# Antibody substitutions against a non-heme iron oxygenase ferredoxin subunit

Target, the ferredoxin subunit from Planctomycetota: MSIRVRLASAHEIPVGTGREFVAGDRIVALFHTADGWHALDGICSHAGGPLAQGRVEDGVVTCPWHGWQYRLETGHHCLNSRIQQSCFTVEVVGDDLFVTID

Starting antibody Fv, numbered sequentially along each chain: VH: EVKLEESGGGLVQPGGSMKLSCVASRFISEFPEMNWVRQSPEKGLEWVAQIQIELDGVATHYAESVKGRFTISRDDSKSSVYLQMNNLRAEDTGIYYCTGGMFLNWGQGTLVTVSA VL: DIVMTQAAPSVPVTPGESVSISCRSSKSLLKDLGINMLYWFLQRPGQSPQLLIYRASKKLSGVPDRFSGSGSGTAFTLRISRVEAEDVGVYYCMQSADDRYTFGAGTKLELK

Predicted structure:
Amino acid sequence: MSIRVRLASAHEIPVGTGREFVAGDRIVALFHTADGWHALDGICSHAGGPLAQGRVEDGVVTCPWHGWQYRLETGHHCLNSRIQQSCFTVEVVGDDLFVTID
Amino acid sequence: EVKLEESGGGLVQPGGSMKLSCVASRFISEFPEMNWVRQSPEKGLEWVAQIQIELDGVATHYAESVKGRFTISRDDSKSSVYLQMNNLRAEDTGIYYCTGGMFLNWGQGTLVTVSA
Amino acid sequence: DIVMTQAAPSVPVTPGESVSISCRSSKSLLKDLGINMLYWFLQRPGQSPQLLIYRASKKLSGVPDRFSGSGSGTAFTLRISRVEAEDVGVYYCMQSADDRYTFGAGTKLELK
């Protein structure tokens, strides 16, 4: 059963940045880009790196530990699409950000 | 909600072989890293093996106590991870768990008993 | 292999007391950005292990506020303030800083 979890106020997260949240039984990296919001599993598939602290550029986040890159829209690794971070639906209601965890 | 379910445990004699299976309720591709962890009263929890998807294949790692005897593998089309265990010893007795999502998800465990 | 040492095999406790469970590693678990690859698990009787804390101090959802993790490098502590009956079980630390992960031997929390 899906749960809807409030993460933060939208104005708290500047464009071009990411922030980590614990939501339900998931660790979520929320990213604010020029074209909106994206939420991925916050634990990098390679060695558990802190994906929310990664550099965001052109719809791609780069994990700060080993440089693995994921497309924010799909969660797929840029070089091997078999590797995918889970994506979560982000909803903005007024100034409130919500994520849905299945 | 990802569910992991182990199977294939049972009684086996020393020197025997056994293959454990772990089936995920969703595509196993959501778990690039999967691990086997075993538990015995004497040693508590002991990490056994890992399989990690890499850019051009898989990487596997093993506890020293099982290296050369155990083989971890995966079949994404069956949403499954396996542990082939050969040349089993009494010390391999325990409950075997599969775990993924950086240890956020655990199965219920399957009992392996190595006894004459 | 990195040796994980939980010096106390058991800790007897009276409900309402605070306790600390220690874990030491033979090698630093500290990675870049100040992140320690240290986990704490609870295994309640008859259950699979449950992750409580990752990266030494980050609590999972549903973990009561009375639990906290601290430490860095080679020395780590799980603290439980105001222990309750449902906190009994075996607590394990684990490291993932190396290719071969290792657990401590566990510390059993039990009522006096």
């Amino acid at each position: 059963m899906s749960i809807r979890v409030r993460l933060a106020s939208a104005h708290e997260i500047p464009v071009g940045t990411g922030r980590e949240f614990v939501a339900g039984d998931r660790i979520v990296a929320l990213f604010h880009t020029a074209d909106g919001w994206h939420a991925l599993d916050g634990i990098c598939s390679h060695a558990g790196g802190p994906l929310a602290q990664g550099r965001v550029e052109d719809g791609v986040v780069t994990c700060p530990w080993h440089g693995w890159q994921y497309r924010l829209e799909t969660g797929h690794h840029c070089l091997n699409s078999r590797i995918q971070q889970s994506c979560f639906t982000v909803e903005v209601v007024g100034d409130d950000l919500f994520v849905t965890i299945d | 909600e990802v569910k992991l379910e182990e199977s294939g445990g049972g009684l086996v004699q020393p020197g025997g072989s056994m293959k454990l299976s772990c089936v995920a309720s969703r595509f196993i591709s959501e778990f690039p890293e999967m691990n086997w962890v075993r538990q015995s009263p004497e040693k508590g929890l002991e990490w056994v093996a890992q399989i990690q998807i890499e850019l051009d294949g898989v990487a596997t790692h093993y506890a020293e106590s099982v290296k050369g005897r155990f083989t971890i593998s995966r079949d994404d089309s069956k949403s499954s991870v396996y542990l082939q265990m050969n040349n089993l010893r009494a010390e391999d007795t325990g409950i075997y768990y599969c775990t993924g999502g950086m240890f956020l998800n655990w199965g219920q465990g399957t009992l392996v008993t190595v006894s004459a | 292999d990195i040796v994980m040492t939980q010096a106390a095999p058991s800790v007897p406790v009276t409900p309402g007391e605070s306790v600390s469970i220690s874990c030491r590693s033979s090698k630093s678990l500290l990675k870049d950005l100040g992140i320690n690859m240290l986990y704490w698990f609870l295994q309640r009787p008859g259950q699979s292990p449950q992750l409580l804390i990752y990266r030494a101090s980050k609590k999972l959802s549903g973990v009561p506020d009375r639990f906290s993790g601290s430490g860095s490098g080679t020395a780590f502590t799980l603290r439980i303030s105001r222990v309750e009956a449902e906190d009994v079980g075996v607590y394990y630390c684990m490291q993932s800083a190396d290719d071969r992960y290792t657990f401590g031997a566990g510390t059993k929390l039990e009522l006096k």

All structures and binding changes here come from a model's assessment of each variant's interface, not from measurement.

## Trial 1: heavy-chain p.Leu55Ile + p.Met102Leu + light-chain p.Asp32Glu + p.Ser61Asp

How do these substitutions compare with the reference, the best design so far (here the starting antibody)?

Prediction: The set is computed to be strongly unfavorable. In the reference, heavy-chain Leu55 lies against target Trp68, His77 and Leu79, and heavy-chain Met102 against target Ile43. Light-chain Asp32 and Ser61 hydrogen-bond to target Trp65 and Gly24. The variant has no reliable pose, so the cause is unresolved.

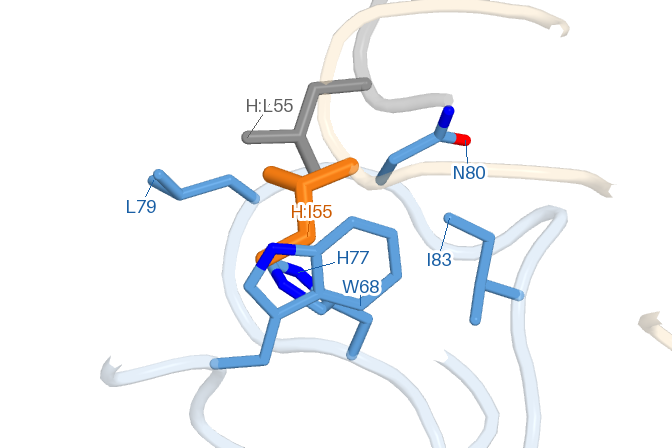
Heavy-chain p.Leu55Ile overlaid on the reference pose near target Trp68, His77 and Leu79, with the old side chain gray, the new orange and target residues blue. These views use one predicted model apiece and draw its polar contacts as dashes; the text counts only contacts that most of the models share.

## Trial 2: light-chain p.Tyr54Ser

What does a smaller framework side chain do?

Prediction: Predicted affinity is much lower, and the complex cannot be placed with confidence. Light-chain Tyr54 hydrogen-bonds to target Glu20 and rests on target Ile27. Serine keeps a hydroxyl but probably lacks the reach for either role.

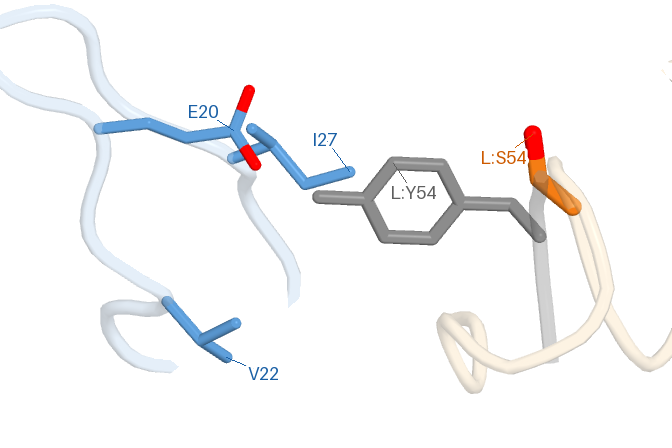
Light-chain p.Tyr54Ser with target Glu20, Val22 and Ile27.

## Trial 3: heavy-chain p.Pro32Asn + light-chain p.Leu60Phe

What follows from an amide in CDR-H1 and a ring in CDR-L2?

Prediction: The pair is computed to be favorable and becomes the reference. Heavy-chain Asn32 keeps proline's packing on target Ser45 and adds a hydrogen bond to it. Light-chain Leu60 only grazes target Val22, whereas the larger Phe60 covers target Val22 and Asp25. Either gain could explain the result.

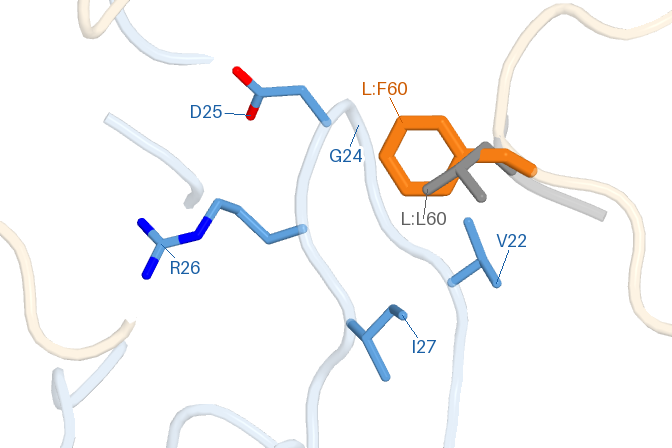
Light-chain p.Leu60Phe with target Val22, Asp25 and Ile27.

## Trial 4: heavy-chain p.Ile28Thr + p.Glu30Asp + p.Leu55Ile + p.Val58Tyr

How do these CDR-H1 and CDR-H2 substitutions fare?

Prediction: Predicted affinity is far lower. In the reference, heavy-chain Ile28 touches target Arg26, and heavy-chain Glu30 forms a salt bridge with it. Heavy-chain Leu55 contacts target Trp68 and His77, while heavy-chain Val58 skims target Arg82. With no trustworthy pose for the variant, no single substitution can be blamed.

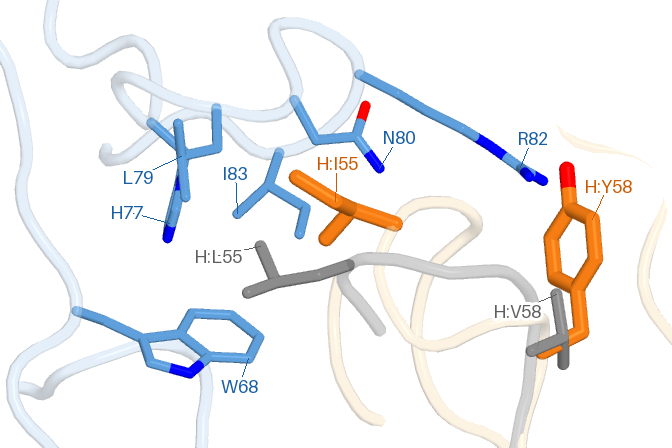
Heavy-chain p.Leu55Ile + p.Val58Tyr overlaid on the reference pose near target Trp68, His77 and Arg82.

## Trial 5: heavy-chain p.Ser29His

What happens with an imidazole at this CDR-H1 position?

Prediction: Histidine is computed to be unfavorable. Heavy-chain Ser29 hydrogen-bonds to target Asp41 and Ser86, including the latter's backbone, and nestles against target Gln85. His29 trades this network for packing and hydrogen bonding with target Gln84, suggesting that the ring is too large for serine's niche.

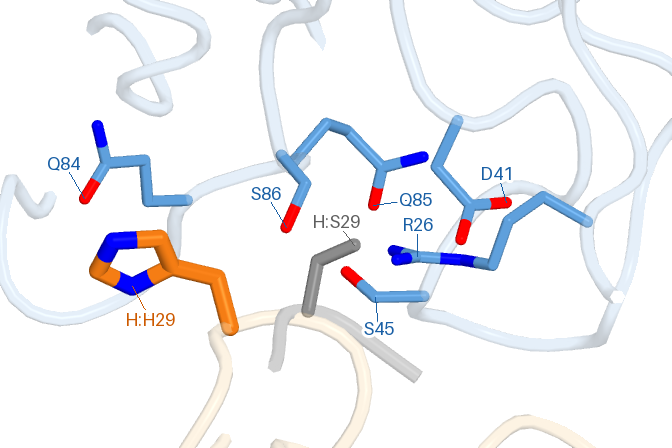
Heavy-chain p.Ser29His with target Asp41, Gln84, Gln85 and Ser86.

## Trial 6: heavy-chain p.Gly101Lys

How does a long, charged side chain in CDR-H3 fare?

Prediction: Predicted affinity is much higher, and the variant becomes the reference. Heavy-chain Gly101 makes no lasting contact. Lys101 lies along target Ser45 and hydrogen-bonds to the backbone of target His46. It plausibly fills unused space while offering its amine to a backbone carbonyl.

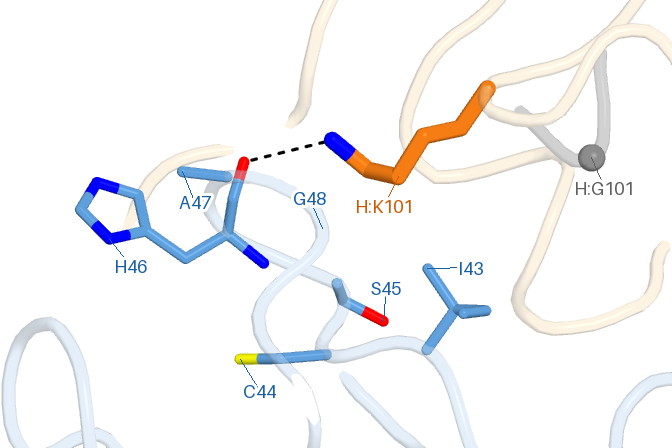
Heavy-chain p.Gly101Lys with the target loop from Ile43 to Gly48.

## Trial 7: heavy-chain p.Ile28Thr + p.Gln52Arg + p.Ile53Leu + light-chain p.Asp32Pro

What do these substitutions across three loops do?

Prediction: Together they are computed to be favorable, and all carry forward into the new reference. Heavy-chain Thr28 still touches target Arg26. Heavy-chain Arg52 replaces glutamine's hydrogen bonds to the target Ser45 and His46 backbone with packing on His46. Heavy-chain Leu53 keeps target Ile83 but loses target Arg82.

Light-chain Pro32 retains the backbone hydrogen bond to target Trp65 and adds packing, as suits a proline beside an aromatic ring. Heavy-chain Asn32 also gains a bond to the target Gln84 backbone. The credit cannot be divided.

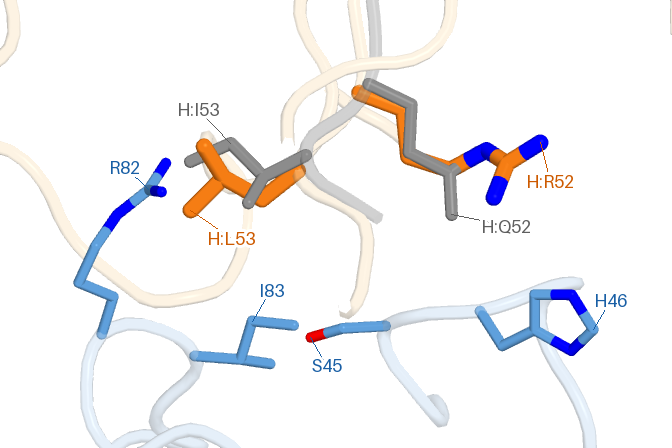
Heavy-chain p.Ile53Leu + p.Gln52Arg with target Ser45, His46, Arg82 and Ile83.

## Trial 8: heavy-chain p.Arg26Lys + p.Ser29Asn + p.Arg52Ser + light-chain p.Pro32Asp

How does this polar set compare?

Prediction: Predicted affinity is far lower. Heavy-chain Lys26 loses arginine's bond to the target Asp102 backbone and sits near the like-charged target Arg26. Heavy-chain Ser52 loses target His46, and light-chain Asp32 no longer packs on target Trp65. Heavy-chain Asn29 still bonds to target Asp41 and Ser86, so the losses elsewhere may matter more.

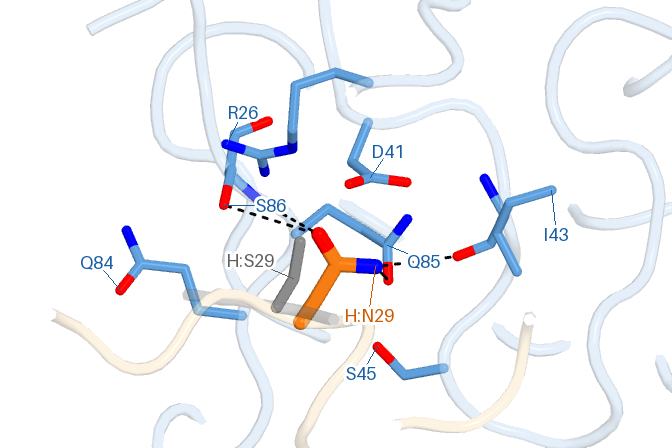
Heavy-chain p.Ser29Asn with target Asp41, Ile43, Gln85 and Ser86.

## Trial 9: heavy-chain p.Arg52Gln + p.Leu53Ile + p.Met102Leu + light-chain p.Phe60Ile

What comes of two reversions and two hydrophobic exchanges?

Prediction: The combination is computed to be unfavorable. Heavy-chain Gln52 and Ile53 recover their earlier contacts, and heavy-chain Leu102 reaches target Ile27 as well as Ile43. Light-chain Ile60, however, loses target Asp25 and only brushes target Val22 and Ile27. Losing the broad phenyl ring may contribute, though it is not tested alone.

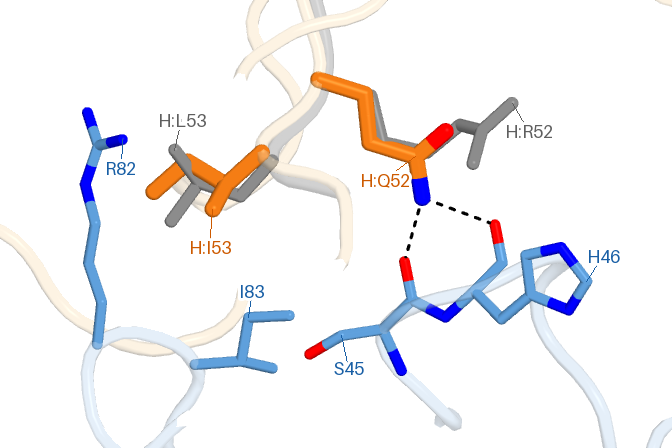
Heavy-chain p.Leu53Ile + p.Arg52Gln with target Ser45, His46, Arg82 and Ile83.

## Trial 10: heavy-chain p.Ser29Thr + p.Leu55Gly

What results from adding a methyl group and removing a side chain?

Prediction: Predicted affinity is lower. Heavy-chain Thr29 keeps its bonds to target Ser86 but loses serine's bond to target Asp41. Heavy-chain Gly55 gives up packing on target Trp68 and His77, while its loop gains backbone bonds to target Arg82. These apparently fail to offset the losses.

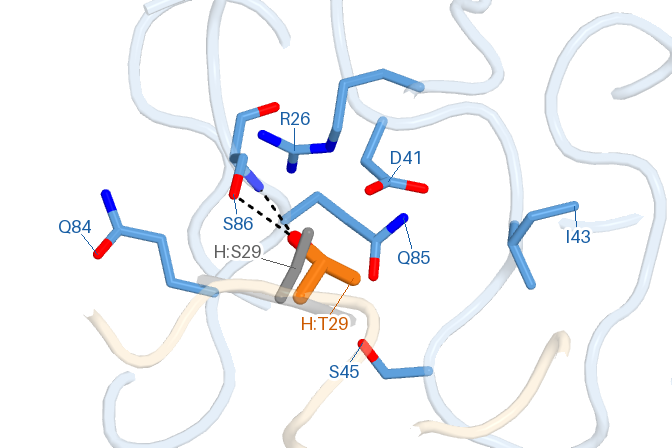
Heavy-chain p.Ser29Thr with target Asp41, Gln85 and Ser86.

## Trial 11: heavy-chain p.Asn32Tyr + p.Arg52Gln + p.Met102Leu + light-chain p.Pro32Asp

How does a CDR-H1 tyrosine fare in this company?

Prediction: This set is computed to be strongly unfavorable. Heavy-chain Tyr32 leaves target Ser45 for Ile83 and Gln84, and heavy-chain Leu53 loses target Ile83, perhaps through crowding. Light-chain Asp32 scarcely reaches target Trp65. Heavy-chain Gln52 and Leu102 stay in contact with target His46 and Ile43, respectively.

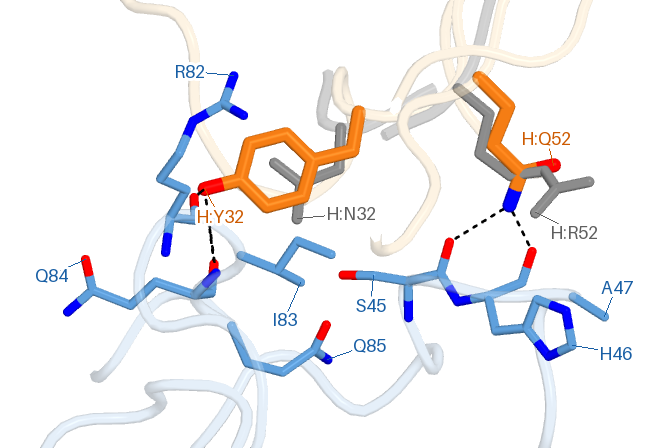
Heavy-chain p.Asn32Tyr + p.Arg52Gln with target Ser45, His46, Ile83 and Gln84.

## Trial 12: heavy-chain p.Arg52Glu + p.Leu53Tyr + light-chain p.Leu33Phe + p.Lys59Arg

What is the effect of a charge reversal, two rings and an exchange of basic residues?

Prediction: Predicted affinity is much lower. Heavy-chain Glu52 makes only glancing contact with target His46, where arginine packs. The other contacts persist: heavy-chain Tyr53 on target Ile83, light-chain Phe33 on target Gln53 and Pro64, and light-chain Arg59 faintly on target Val22. A carboxylate may suit this loop poorly, but the contacts do not fully explain so large a drop.

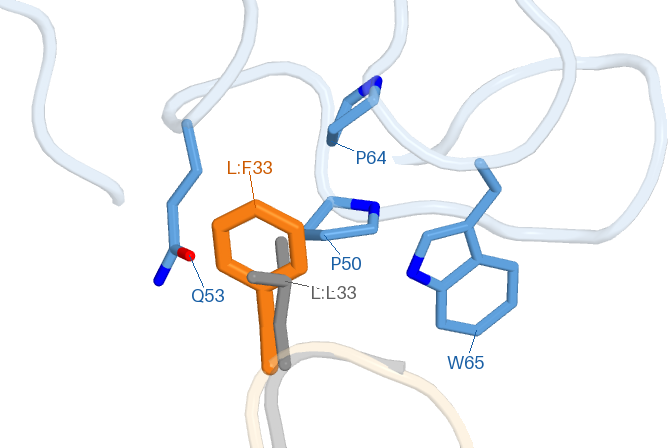
Light-chain p.Leu33Phe with target Pro50, Gln53, Pro64 and Trp65.

## Trial 13: heavy-chain p.Arg26Lys + p.Glu30Asp

What do two charge-preserving CDR-H1 substitutions do?

Prediction: The pair is computed to be about neutral, and the reference stays. Heavy-chain Lys26 keeps the bond to the target Asp102 backbone and adds a salt bridge. Heavy-chain Asp30, like glutamate in this reference, hardly engages target Arg26 or Asp41. Heavy-chain Lys101 shifts from target His46 toward Asp41 and Ile43. The new salt bridges bring no evident net benefit.

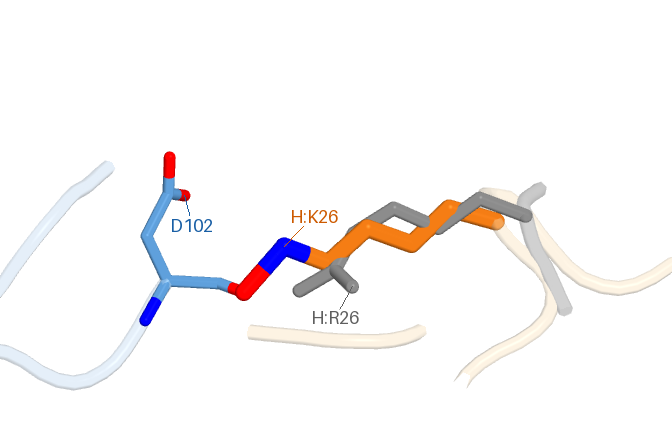
Heavy-chain p.Arg26Lys with target Asp102.

## Trial 14: light-chain p.Tyr54Arg

How does a positive charge compare with the framework tyrosine?

Prediction: Arginine is computed to be unfavorable. Light-chain Arg54 turns the hydrogen bond with target Glu20 into a salt bridge and keeps target Ile27, but loses target Val22. Taken with the serine result, this suggests that the site favors a ring covering the hydrophobic patch while presenting a polar tip.

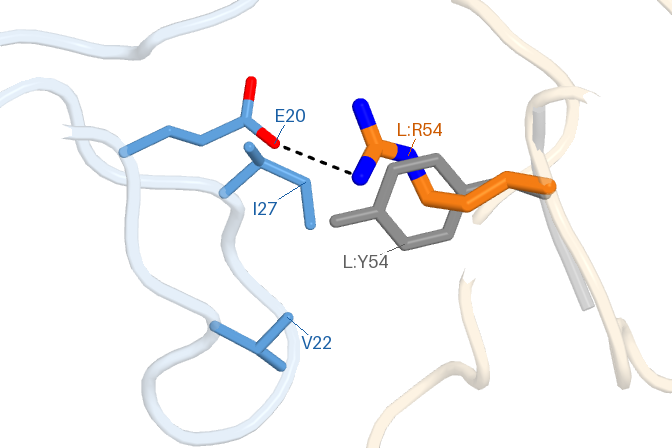
Light-chain p.Tyr54Arg with target Glu20, Val22 and Ile27.

## Trial 15: heavy-chain p.Leu55Ile + p.Met102Ala

What follows from a leucine isomer and a shorter CDR-H3 side chain?

Prediction: Predicted affinity is essentially unchanged, so neither is kept. Heavy-chain Ile55 preserves leucine's contacts with target Trp68, His77 and Asn80 and adds Leu79. Heavy-chain Ala102 largely gives up methionine's packing on target Ile43. Both may be tolerated, or their effects may cancel. Isoleucine alone is therefore an unlikely explanation for trials 1 and 4.

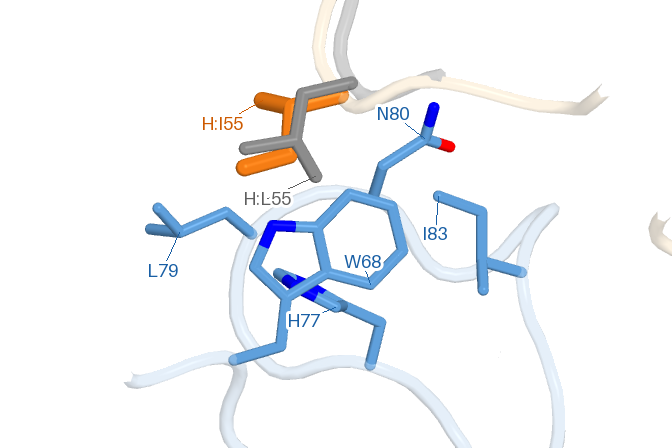
Heavy-chain p.Leu55Ile with target Trp68, His77, Leu79 and Asn80.

## Trial 16: heavy-chain p.Ser29Tyr + p.Leu53Phe + light-chain p.Pro32Val + p.Arg55Val

How do two aromatics and two valines fare?

Prediction: They are computed to be highly unfavorable. Heavy-chain Tyr29 leans on target Arg26 and Asp41 without any of serine's hydrogen bonds. Light-chain Val55 loses arginine's salt bridge to target Glu20 and its contacts with target Gly48 and Pro50. Light-chain Val32 packs on target Trp65 without the backbone bond, while heavy-chain Phe53 keeps target Ile83. The lost polar contacts probably share responsibility.

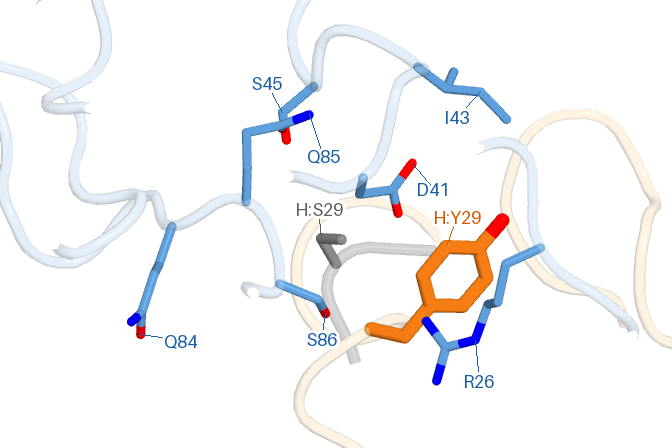
Heavy-chain p.Ser29Tyr with target Arg26, Asp41 and Ser86.

## Trial 17: heavy-chain p.Leu55Ser + light-chain p.Lys31Tyr + p.Tyr54Ile + p.Arg55Ser

What happens when CDR-H2, CDR-L1, CDR-L2 and the framework change together?

Prediction: Predicted affinity is far lower. The substitutions remove heavy-chain Leu55 from target Trp68 and His77, light-chain Lys31 from target Trp65, and light-chain Tyr54 and Arg55 from target Glu20. Losing both of these Glu20 partners is plausibly costly, but the variant's pose is too uncertain to tell.

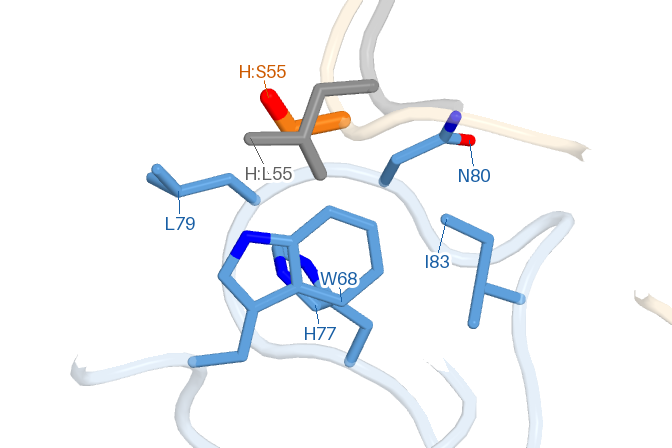
Heavy-chain p.Leu55Ser with target Trp68, His77 and Asn80.

## The best design and what the target favors

The best design is the reference from trial 7, with a confidently modelled interface and much higher predicted affinity than the start. It carries heavy-chain p.Ile28Thr + p.Pro32Asn + p.Gln52Arg + p.Ile53Leu + p.Gly101Lys and light-chain p.Asp32Pro + p.Leu60Phe.

Final sequence: VH: EVKLEESGGGLVQPGGSMKLSCVASRFTSEFNEMNWVRQSPEKGLEWVAQIRLELDGVATHYAESVKGRFTISRDDSKSSVYLQMNNLRAEDTGIYYCTGKMFLNWGQGTLVTVSA VL: DIVMTQAAPSVPVTPGESVSISCRSSKSLLKPLGINMLYWFLQRPGQSPQLLIYRASKKFSGVPDRFSGSGSGTAFTLRISRVEAEDVGVYYCMQSADDRYTFGAGTKLELK

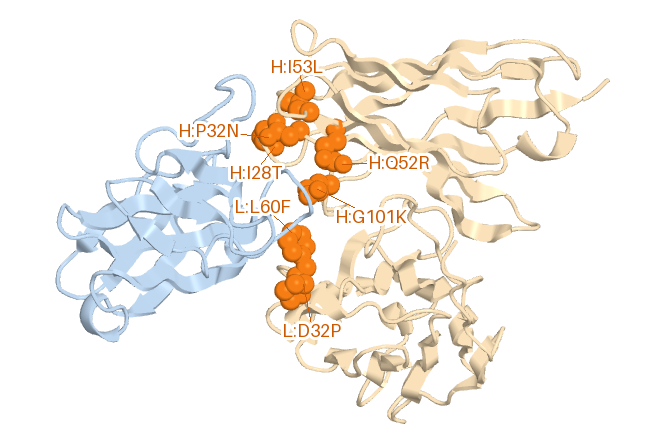
The final complex, with the target pale blue, the binder pale orange and side chains that differ from the start as orange spheres.

Along the target loop from Ile43 to Ala47, the predictions favor a long hydrogen-bond donor at heavy-chain 101, where lysine is the only gain isolated by a single substitution. They also favor a small hydroxyl, heavy-chain Ser29, between target Asp41 and Ser86. Heavy-chain Asn32 at target Ser45 and Arg52 at target His46 belong to favorable combinations. Aliphatic residues at heavy-chain 53 and 55 suit target Ile83 and Trp68, respectively.

For the light chain, the predictions favor Tyr54 spanning target Glu20, Val22 and Ile27. Evidence from combinations also supports a basic Arg55 at target Glu20, an aromatic Phe60 over target Val22, and Pro32 against target Trp65.

They disfavor rings at heavy-chain 29 and either serine or arginine at light-chain 54. Less certainly, they argue against serine or glutamate at heavy-chain 52 and against stripping the side chain from position 55 of either chain. An added salt bridge does not by itself ensure higher predicted affinity, especially when it costs packing.